Side-chain swaps in a minibinder against a bacterial DUF4280 protein

The surface our binder covers, on a bacterial DUF4280 domain-containing protein, is mostly loops, with a short helical stretch. Prolines and other nonpolar residues lie among threonines, asparagines and a few charged side chains.

Target sequence: MGKNNEFVIDGATIKCSMGDKSASLKVTSNFSVYIKNKRVATALDCTNVNMMPPLVTFGTCKPYKAVPPPGCLCTFIPTGPWRGTYAKKTIGGKKVLIGSSYLICPRAAGKISITKTGQ

The binder has 81 residues and three helices, and starts as: GEAELRAFAEELARYMSLEAGLRLLRRIERNIRRQYRILRRFAKGGDRKELDAIFRKAFRQIRRLKRLLREAHRRKARRAQ

A model of the two together, with the target as the first chain:
């Protein structure tokens, strides 16, 4: 039920399992397909341009909490693409995100997940 | 915006050498540039123009952040005198 099956759109809320702040997703990979007047996100919406804020995205990083700033701050540099995408839909050859789609942060092994699809 | 970039640069200068901070910014820049090349192949006409504008702004912000980081380190060095 719910957001796991929903398509993700511009302005979606994302969270890292190791972070202390949520962030927003900005869509740059698709300019033609909309749901609720927002662009639909694809697997290529996976760089710092697509993260709002684009730096220190998820705040303080739990495994590095004891490290002095800036070492304790989120240094997630997404290397893409999103995983767990919808298997049956592409937009211009790019796989579409659903609420269960995710990224993995190599620094902290954090899972970046979608907490609100924007719908 | 501009104030956020300046605050971030001052924070980096407080706890990170200039060299380390520039390395971090260059890694971010390379990652963004790689994805820009990929996305540009998919974009056509006006969509390409919009994509170019978005990424051009991002690269300008990175260049400005590098300059602000250098300035923050210079101010830090002067205060230590």
């Amino acid at each position: 039920m719910g957001k796991n099956n929903e398509f993700v759109i511009d302005g979606a809320t994302i969270k890292c399992s190791m972070g202390d702040k949520s962030a927003s997703l900005k869509v740059t990979s698709n300019f033609s397909v909309y749901i609720k007047n927002k662009r639909v996100a694809t697997a290529l919406d996976c760089t710092n341009v697509n993260m709002m804020p684009p730096l220190v995205t998820f705040g303080t990083c739990k495994p590095y909490k004891a490290v002095p700033p800036p070492g304790c701050l989120c240094t997630f540099i997404p290397t893409g693409p999103w995983r767990g995408t919808y298997a049956k839909k592409t937009i211009g050859g790019k796989k579409v995100l659903i609420g269960s789609s995710y990224l993995i942060c190599p620094r902290a092994a954090g899972k970046i997940s979608i907490t609100k699809t924007g719908q | 915006g501009e104030a956020e970039l300046r605050a971030f640069a001052e924070e980096l200068a407080r706890y990170m050498s200039l060299e380390a901070g520039l390395r971090l910014l260059r890694r971010i820049e390379r990652n963004i540039r790689r994805q820009y090349r990929i996305l540009r192949r998919f974009a056509k006409g006006g969509d390409r123009k919009e994509l170019d504008a978005i990424f051009r702004k991002a690269f300008r912000q990175i260049r400005r952040l590098k300059r602000l980081l250098r300035e923050a380190h210079r101010r830090k060095a002067r205060r230590a005198q």

Every structure and binding change here comes from computation, and none has been measured. Each mutant is made from the working design, the best so far, and compared with it.

1. Suppose I claim that the I32F mutant binds better than the starting design. Do you agree? Result: Disagree; it is predicted to bind worse. Ile32, on binder helix 2, rests against target Val49. An aromatic ring may be too bulky there, though the mutant has no reliable placement to confirm that. We keep Ile32.

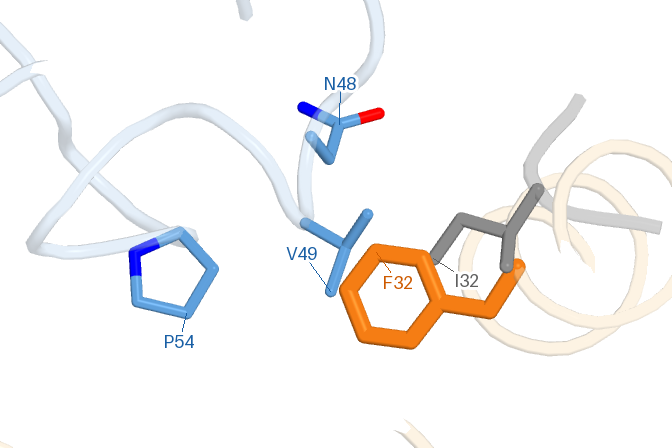
I32F beside target Asn48, Val49 and Pro54, with the old side chain gray, the new one orange and target residues blue. Only one of the repeated predictions is pictured each time, with dashes for its possible hydrogen bonds; the text follows the consensus of the predictions, so the two can differ.

2. What happens if we go with Y15H, L39F, L51G and I54M? Result: Predicted binding gets weaker. Binder Tyr15 originally meets target Pro70, Leu39 meets target Ser29 and Leu44, and Leu51 and Ile54 meet target Phe31 and Thr28 respectively. With all three helices altered and the new fit uncertain, no single swap takes the blame. None is kept.

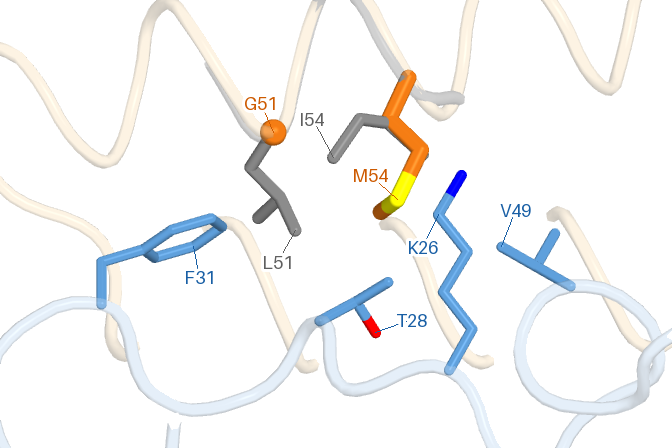
I54M and L51G laid onto the earlier pose, near target Thr28, Phe31 and Val49.

3. What happens to binding when the binder carries L39S and I54R? Result: It probably deteriorates, by the prediction. Serine offers less nonpolar surface to target Ser29 and Leu44, and arginine brings charge where isoleucine lay against target Thr28. Either could hurt, but the new contacts are unresolved. We drop both.

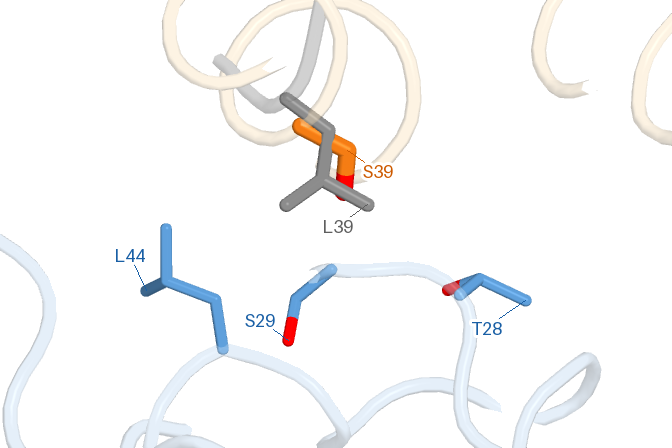
L39S laid onto the earlier pose, near target Thr28, Ser29 and Leu44.

4. Is the mutant with N31F and D47V a stronger binder than the working design, or a weaker one? Result: A weaker one, as modelled, with no dependable placement. Binder Asn31 hydrogen-bonds to the backbone of target Pro78, which a phenylalanine side chain cannot do. Binder Asp47, against target Phe31, changes too, so the cause stays open. Neither swap stays.

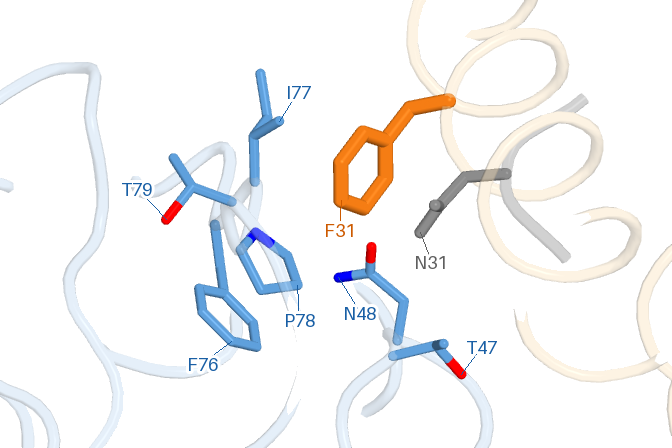
N31F near target Asn48, Ile77, Pro78 and Thr79.

5. Is binding preserved with N31R and L39F? Result: No, it is predicted to fall. Arginine can donate hydrogen bonds but may be too long to replace asparagine at target Pro78, and phenylalanine may fit poorly by target Ser29 and Leu44. Without a trustworthy complex, these remain guesses. We discard the pair.

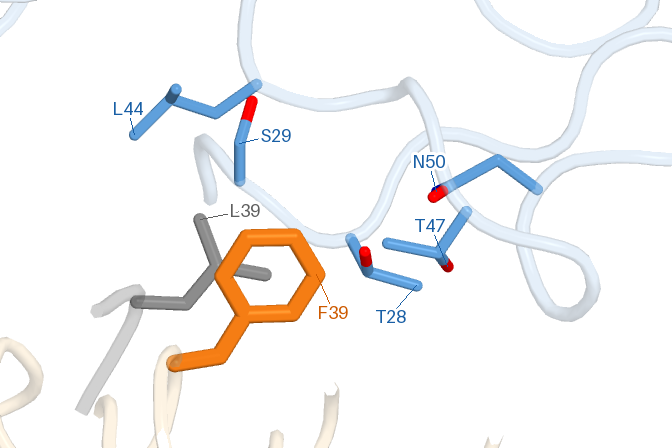
L39F near target Thr28, Ser29 and Leu44.

6. I claim that E50W with F55T makes a better binder. Agree or disagree? Result: Disagree; computed binding is worse. On binder helix 3, Glu50 lies against target Phe31 and forms a salt bridge with target Arg39, while Phe55 grazes target Thr28. Losing the charge or the ring at 55 could matter, though the new arrangement is unclear. We keep neither swap.

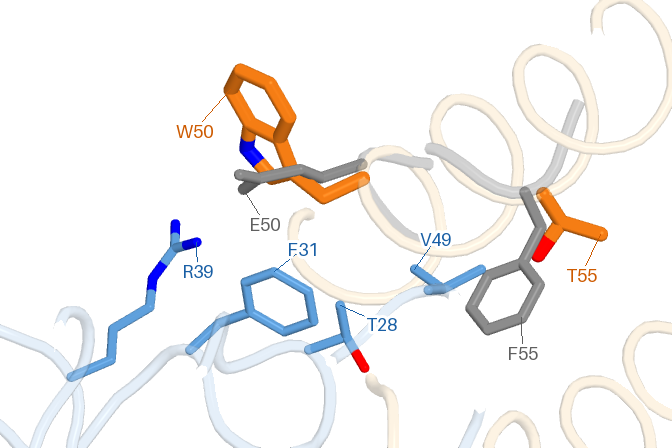
E50W and F55T laid onto the earlier pose, near target Thr28, Phe31, Arg39 and Val49.

7. What if we go with E50F alone? Result: Binding is expected to weaken. A ring might seem a good partner for target Phe31, but it cannot pair with the charge on target Arg39. Although the mutant cannot be placed securely, this single swap suggests that the salt bridge is useful. Binder Glu50 stays.

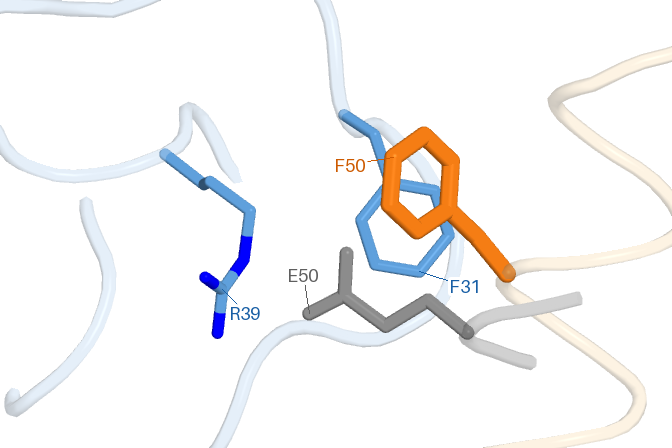
E50F beside target Phe31 and Arg39.

8. How does binding fare when the binder carries L12I and D47F? Result: The prediction is that it probably deteriorates. Binder Leu12, on helix 1, only brushes target Pro70, and binder Asp47 meets target Phe31. No convincing complex emerges to tell us which swap is responsible, and both are dropped.

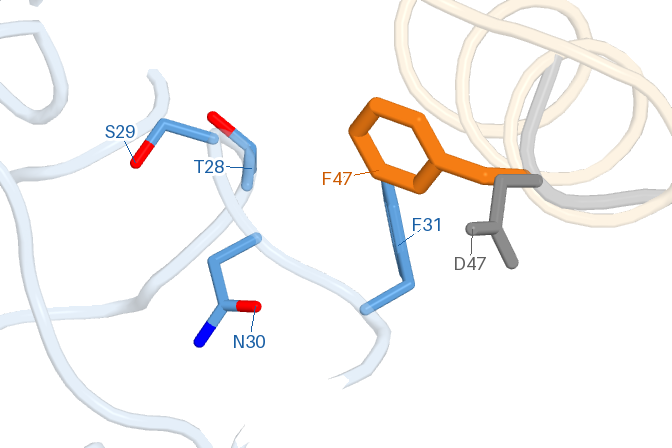
D47F laid onto the earlier pose, near target Ser29, Asn30 and Phe31.

9. Which describes the mutant with L12I, Y15F, I38R and E50D: stronger or weaker? Result: Weaker, as computed. Binder Leu12 and Tyr15 start by target Pro70, and binder Ile38 grazes target Leu44. Aspartate keeps the charge at 50 but may fall short of target Arg39. Four swaps and an uncertain fit leave that untested, and we take none forward.

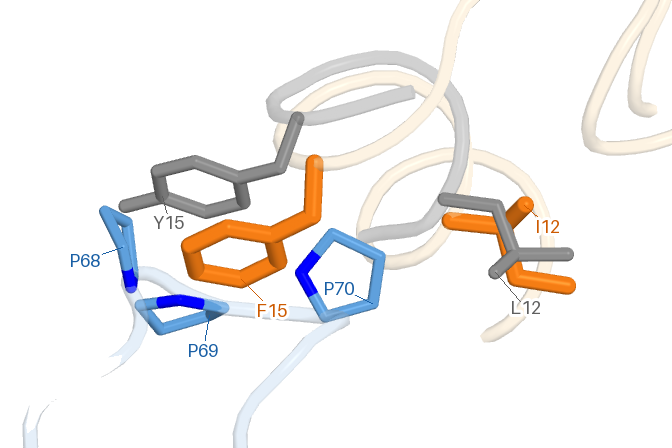
Y15F and L12I laid onto the earlier pose, near target Pro68, Pro69 and Pro70.

10. Does the L51I mutant preserve binding? Result: No, predicted binding is reduced. Binder Leu51, on helix 3, sits against target Phe31. Isoleucine is the same size but branches nearer the backbone, so shape may matter here, though the mutant's contacts cannot be read reliably. Leu51 stays.

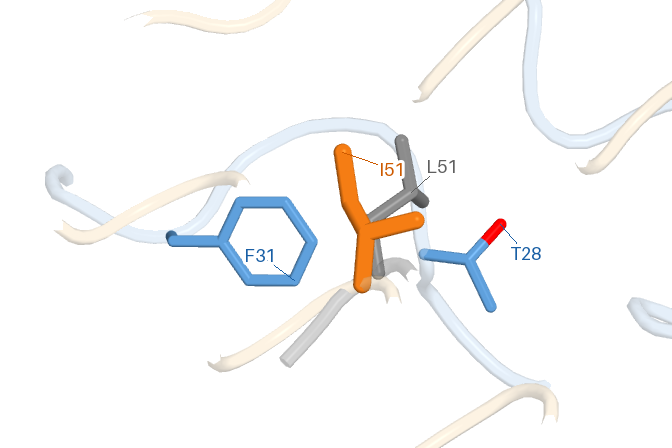
L51I beside target Thr28 and Phe31.

11. The claim now is that L39A beats the working design. Do you agree? Result: Disagree; it binds worse in the model and finds no clear seat. Alanine probably cannot cover target Ser29 and Leu44 as leucine does from helix 2. The working design is still the starting sequence.

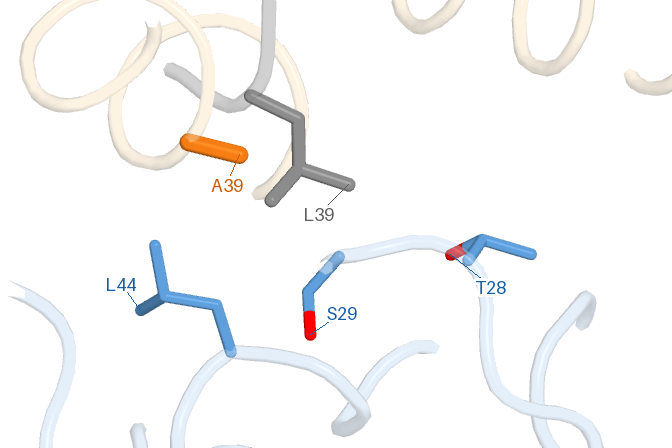
L39A beside target Thr28, Ser29 and Leu44.

12. What happens if we go with F55Y and L65V? Result: Predicted binding improves greatly. Where phenylalanine only grazed target Thr28, binder Tyr55 hydrogen-bonds to it and presses against both it and target Val49. Binder Gln35 also gains hydrogen bonds to target Thr47 and Asn50. Binder position 65 loses its faint touch on target Leu55, so tyrosine looks the likelier cause. Both swaps enter the working design.

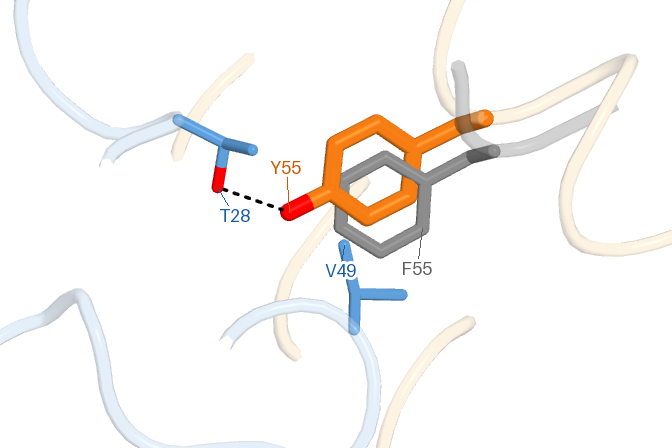
F55Y beside target Thr28 and Val49.

13. What becomes of binding when the binder carries M16G, I28E, I32M and D47S? Result: It probably deteriorates, and by a large predicted margin. Binder Gly16, in a loop, loses target Pro70, and Glu28 scarcely reaches target Asn48 and Ile77, where isoleucine sat snugly. Binder Met32 and Ser47 retain their partners, but the binder shifts and Gln35 loses its bonds to target Thr47 and Asn50. Lost nonpolar packing may unseat it. We reject the set.

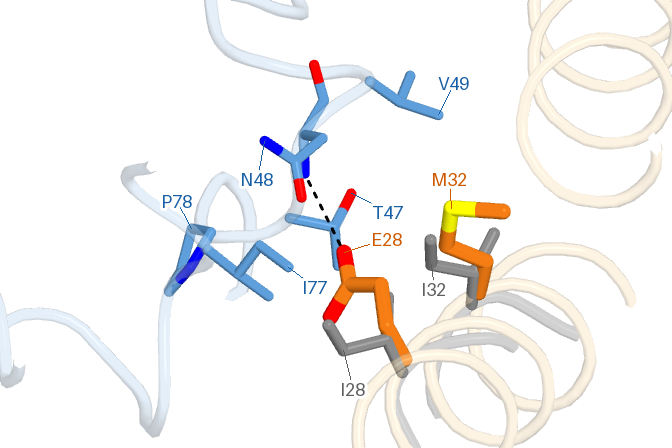
I28E and I32M near target Asn48, Val49 and Ile77, with the old binder laid onto the new pose.

14. Is the D47V mutant a stronger binder or a weaker one? Result: A weaker one, by prediction. Valine on helix 3 meets target Phe31 just as aspartate does, so the contacts do not explain the loss. Binder Asp47 stays.

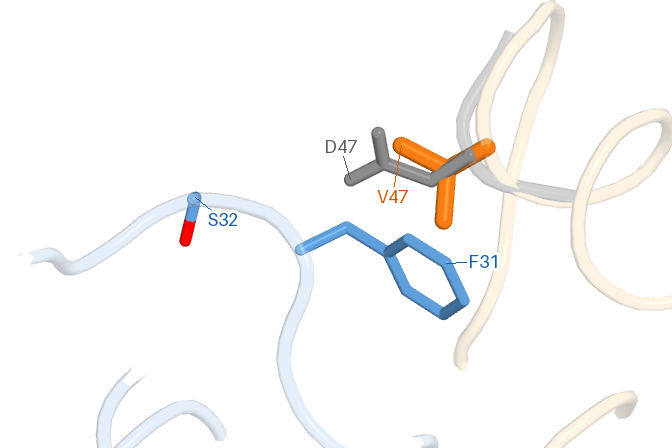
D47V beside target Phe31 and Ser32.

15. Is binding preserved with D47S? Result: Yes, it is essentially unchanged in the model. Serine also lies against target Phe31. Set beside valine, this suggests that a small polar side chain suits the position and that the charge is dispensable. With nothing gained, we retain binder Asp47.

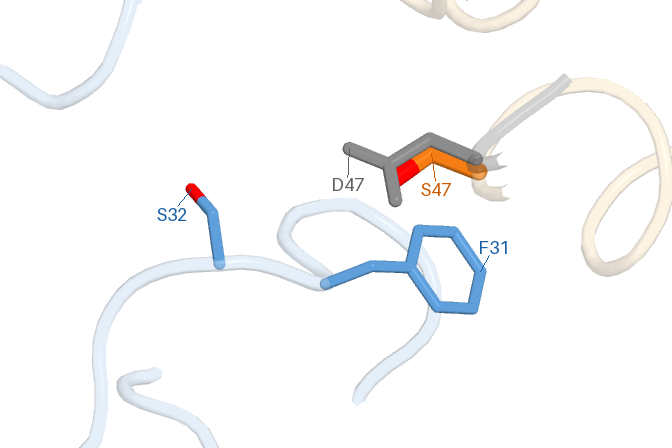
D47S beside target Phe31 and Ser32.

16. Suppose I say that Q35M with L39F binds better. Agree or disagree? Result: Disagree; it is predicted to bind far worse. Binder Gln35 hydrogen-bonds to target Thr47, Asn50 and the backbone of Leu44, whereas methionine merely skims Leu44 and Thr47. Binder Phe39 keeps leucine's partners and adds target Thr28. The lost bonds seem the likelier cause, though neither swap is isolated. Both are dropped.

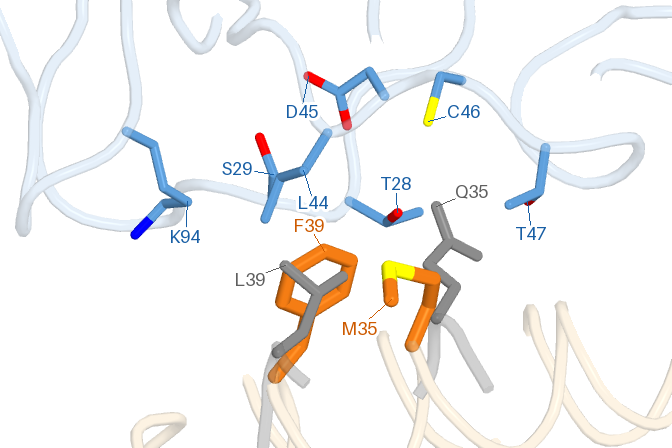
Q35M and L39F near target Thr28, Ser29, Leu44 and Thr47.

17. What happens to binding if we choose E4R? Result: It is predicted to improve. Binder Glu4, on helix 1, has no lasting contact, and arginine just brushes target Pro53. So light a touch hardly explains the gain, and the charge reversal may act indirectly. Arg4 joins the working design.

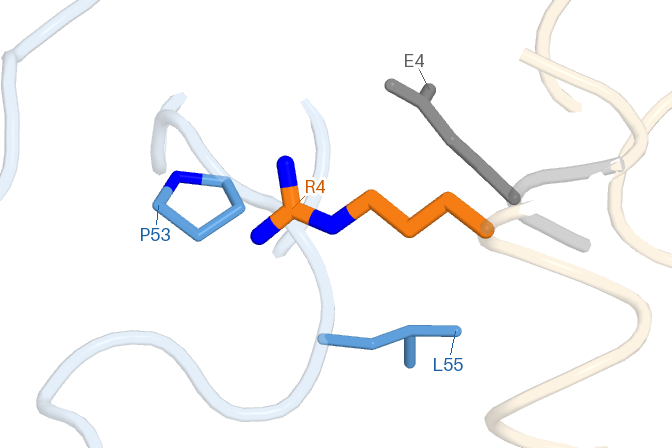
E4R near target Pro53 and Leu55, with the old binder laid onto the new pose.

18. What happens when the binder carries Y55F? Result: Binding probably deteriorates, and the computed loss is large. The ring still meets target Val49, but without its hydroxyl it loses both the hydrogen bond and the packing at target Thr28. Binder Gln35 also lets go of its bonds to target Thr47 and Asn50. Since binder Val65 remains, this isolates the hydroxyl, which seems to help align the neighbouring helix. We keep Tyr55.

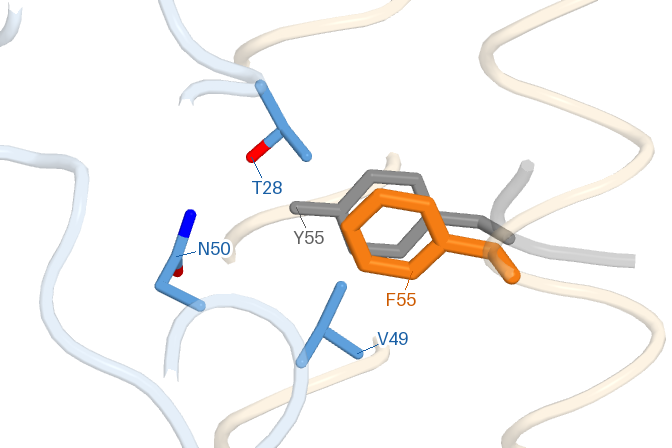
Y55F beside target Thr28, Val49 and Asn50.

19. Stronger or weaker: which describes the mutant with E11A, L24H, I32A and I38T? Result: Stronger, as predicted. Binder Ala11 settles on target Leu73, which glutamate no longer steadily reaches in the working design. Binder His24 keeps target Ile77 and adds Thr75. Binder Ala32 eases off target Val49, and Thr38 still only grazes target Leu44. Elsewhere, binder Phe8 gains target Pro53, while Tyr15 gains target Thr75 and a hydrogen bond to target Arg107. Smaller side chains may let helix 1 sit closer, but no swap earns the credit alone. All four are kept.

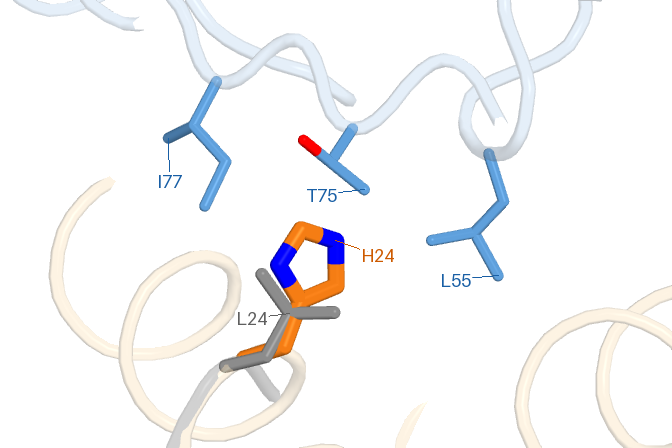
L24H beside target Leu55, Thr75 and Ile77.

The best design overall carries E4R, E11A, L24H, I32A, I38T, F55Y and L65V. It is predicted to bind far better than the start, with a confidently modelled interface.

Final sequence: GEARLRAFAEALARYMSLEAGLRHLRRIERNARRQYRTLRRFAKGGDRKELDAIYRKAFRQIRRVKRLLREAHRRKARRAQ

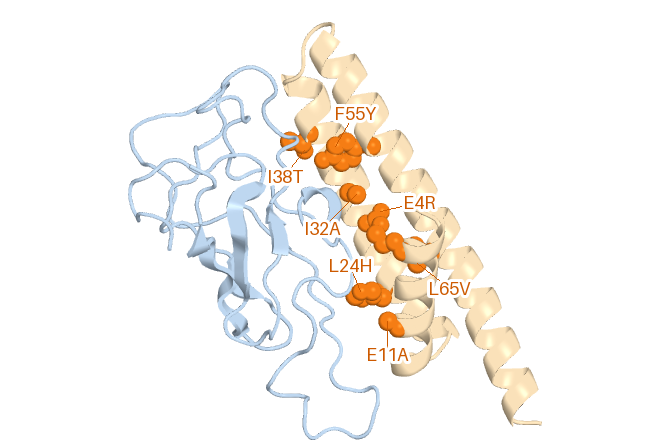
The final complex, with the target pale blue, the binder pale orange and side chains that differ from the start as orange spheres.

So what does this target want? The predictions most clearly favor hydrogen bonds supported by packing: binder Tyr55 with its hydroxyl on target Thr28, and binder Gln35 reaching target Thr47, Asn50 and the Leu44 backbone. Every large predicted loss disrupts the Gln35 bonds.

Nearby, they favor binder Leu39 against target Ser29 and Leu44, binder Leu51 against target Phe31, and binder Glu50 paired with target Arg39. Binder position 47 accepts aspartate or serine. Across the rest of the site, the favored design sets its Phe8 on target Pro53 to Leu55, its Ala11 on target Leu73, its Tyr15 among target Pro70, Thr75 and Arg107, and its His24 and Ile28 on target Ile77, although their separate contributions are untested. Arginine is preferred to glutamate at binder position 4.

The predictions argue against removing the binder's hydroxyl at 55 or its acid at 50, shrinking 39 to alanine, or placing phenylalanine at 32, valine at 47 or isoleucine at 51. Methionine at 35 and glutamate at 28 are suspect too, though seen only alongside other swaps. On this surface, a more hydrophobic side chain is no guarantee of better predicted binding.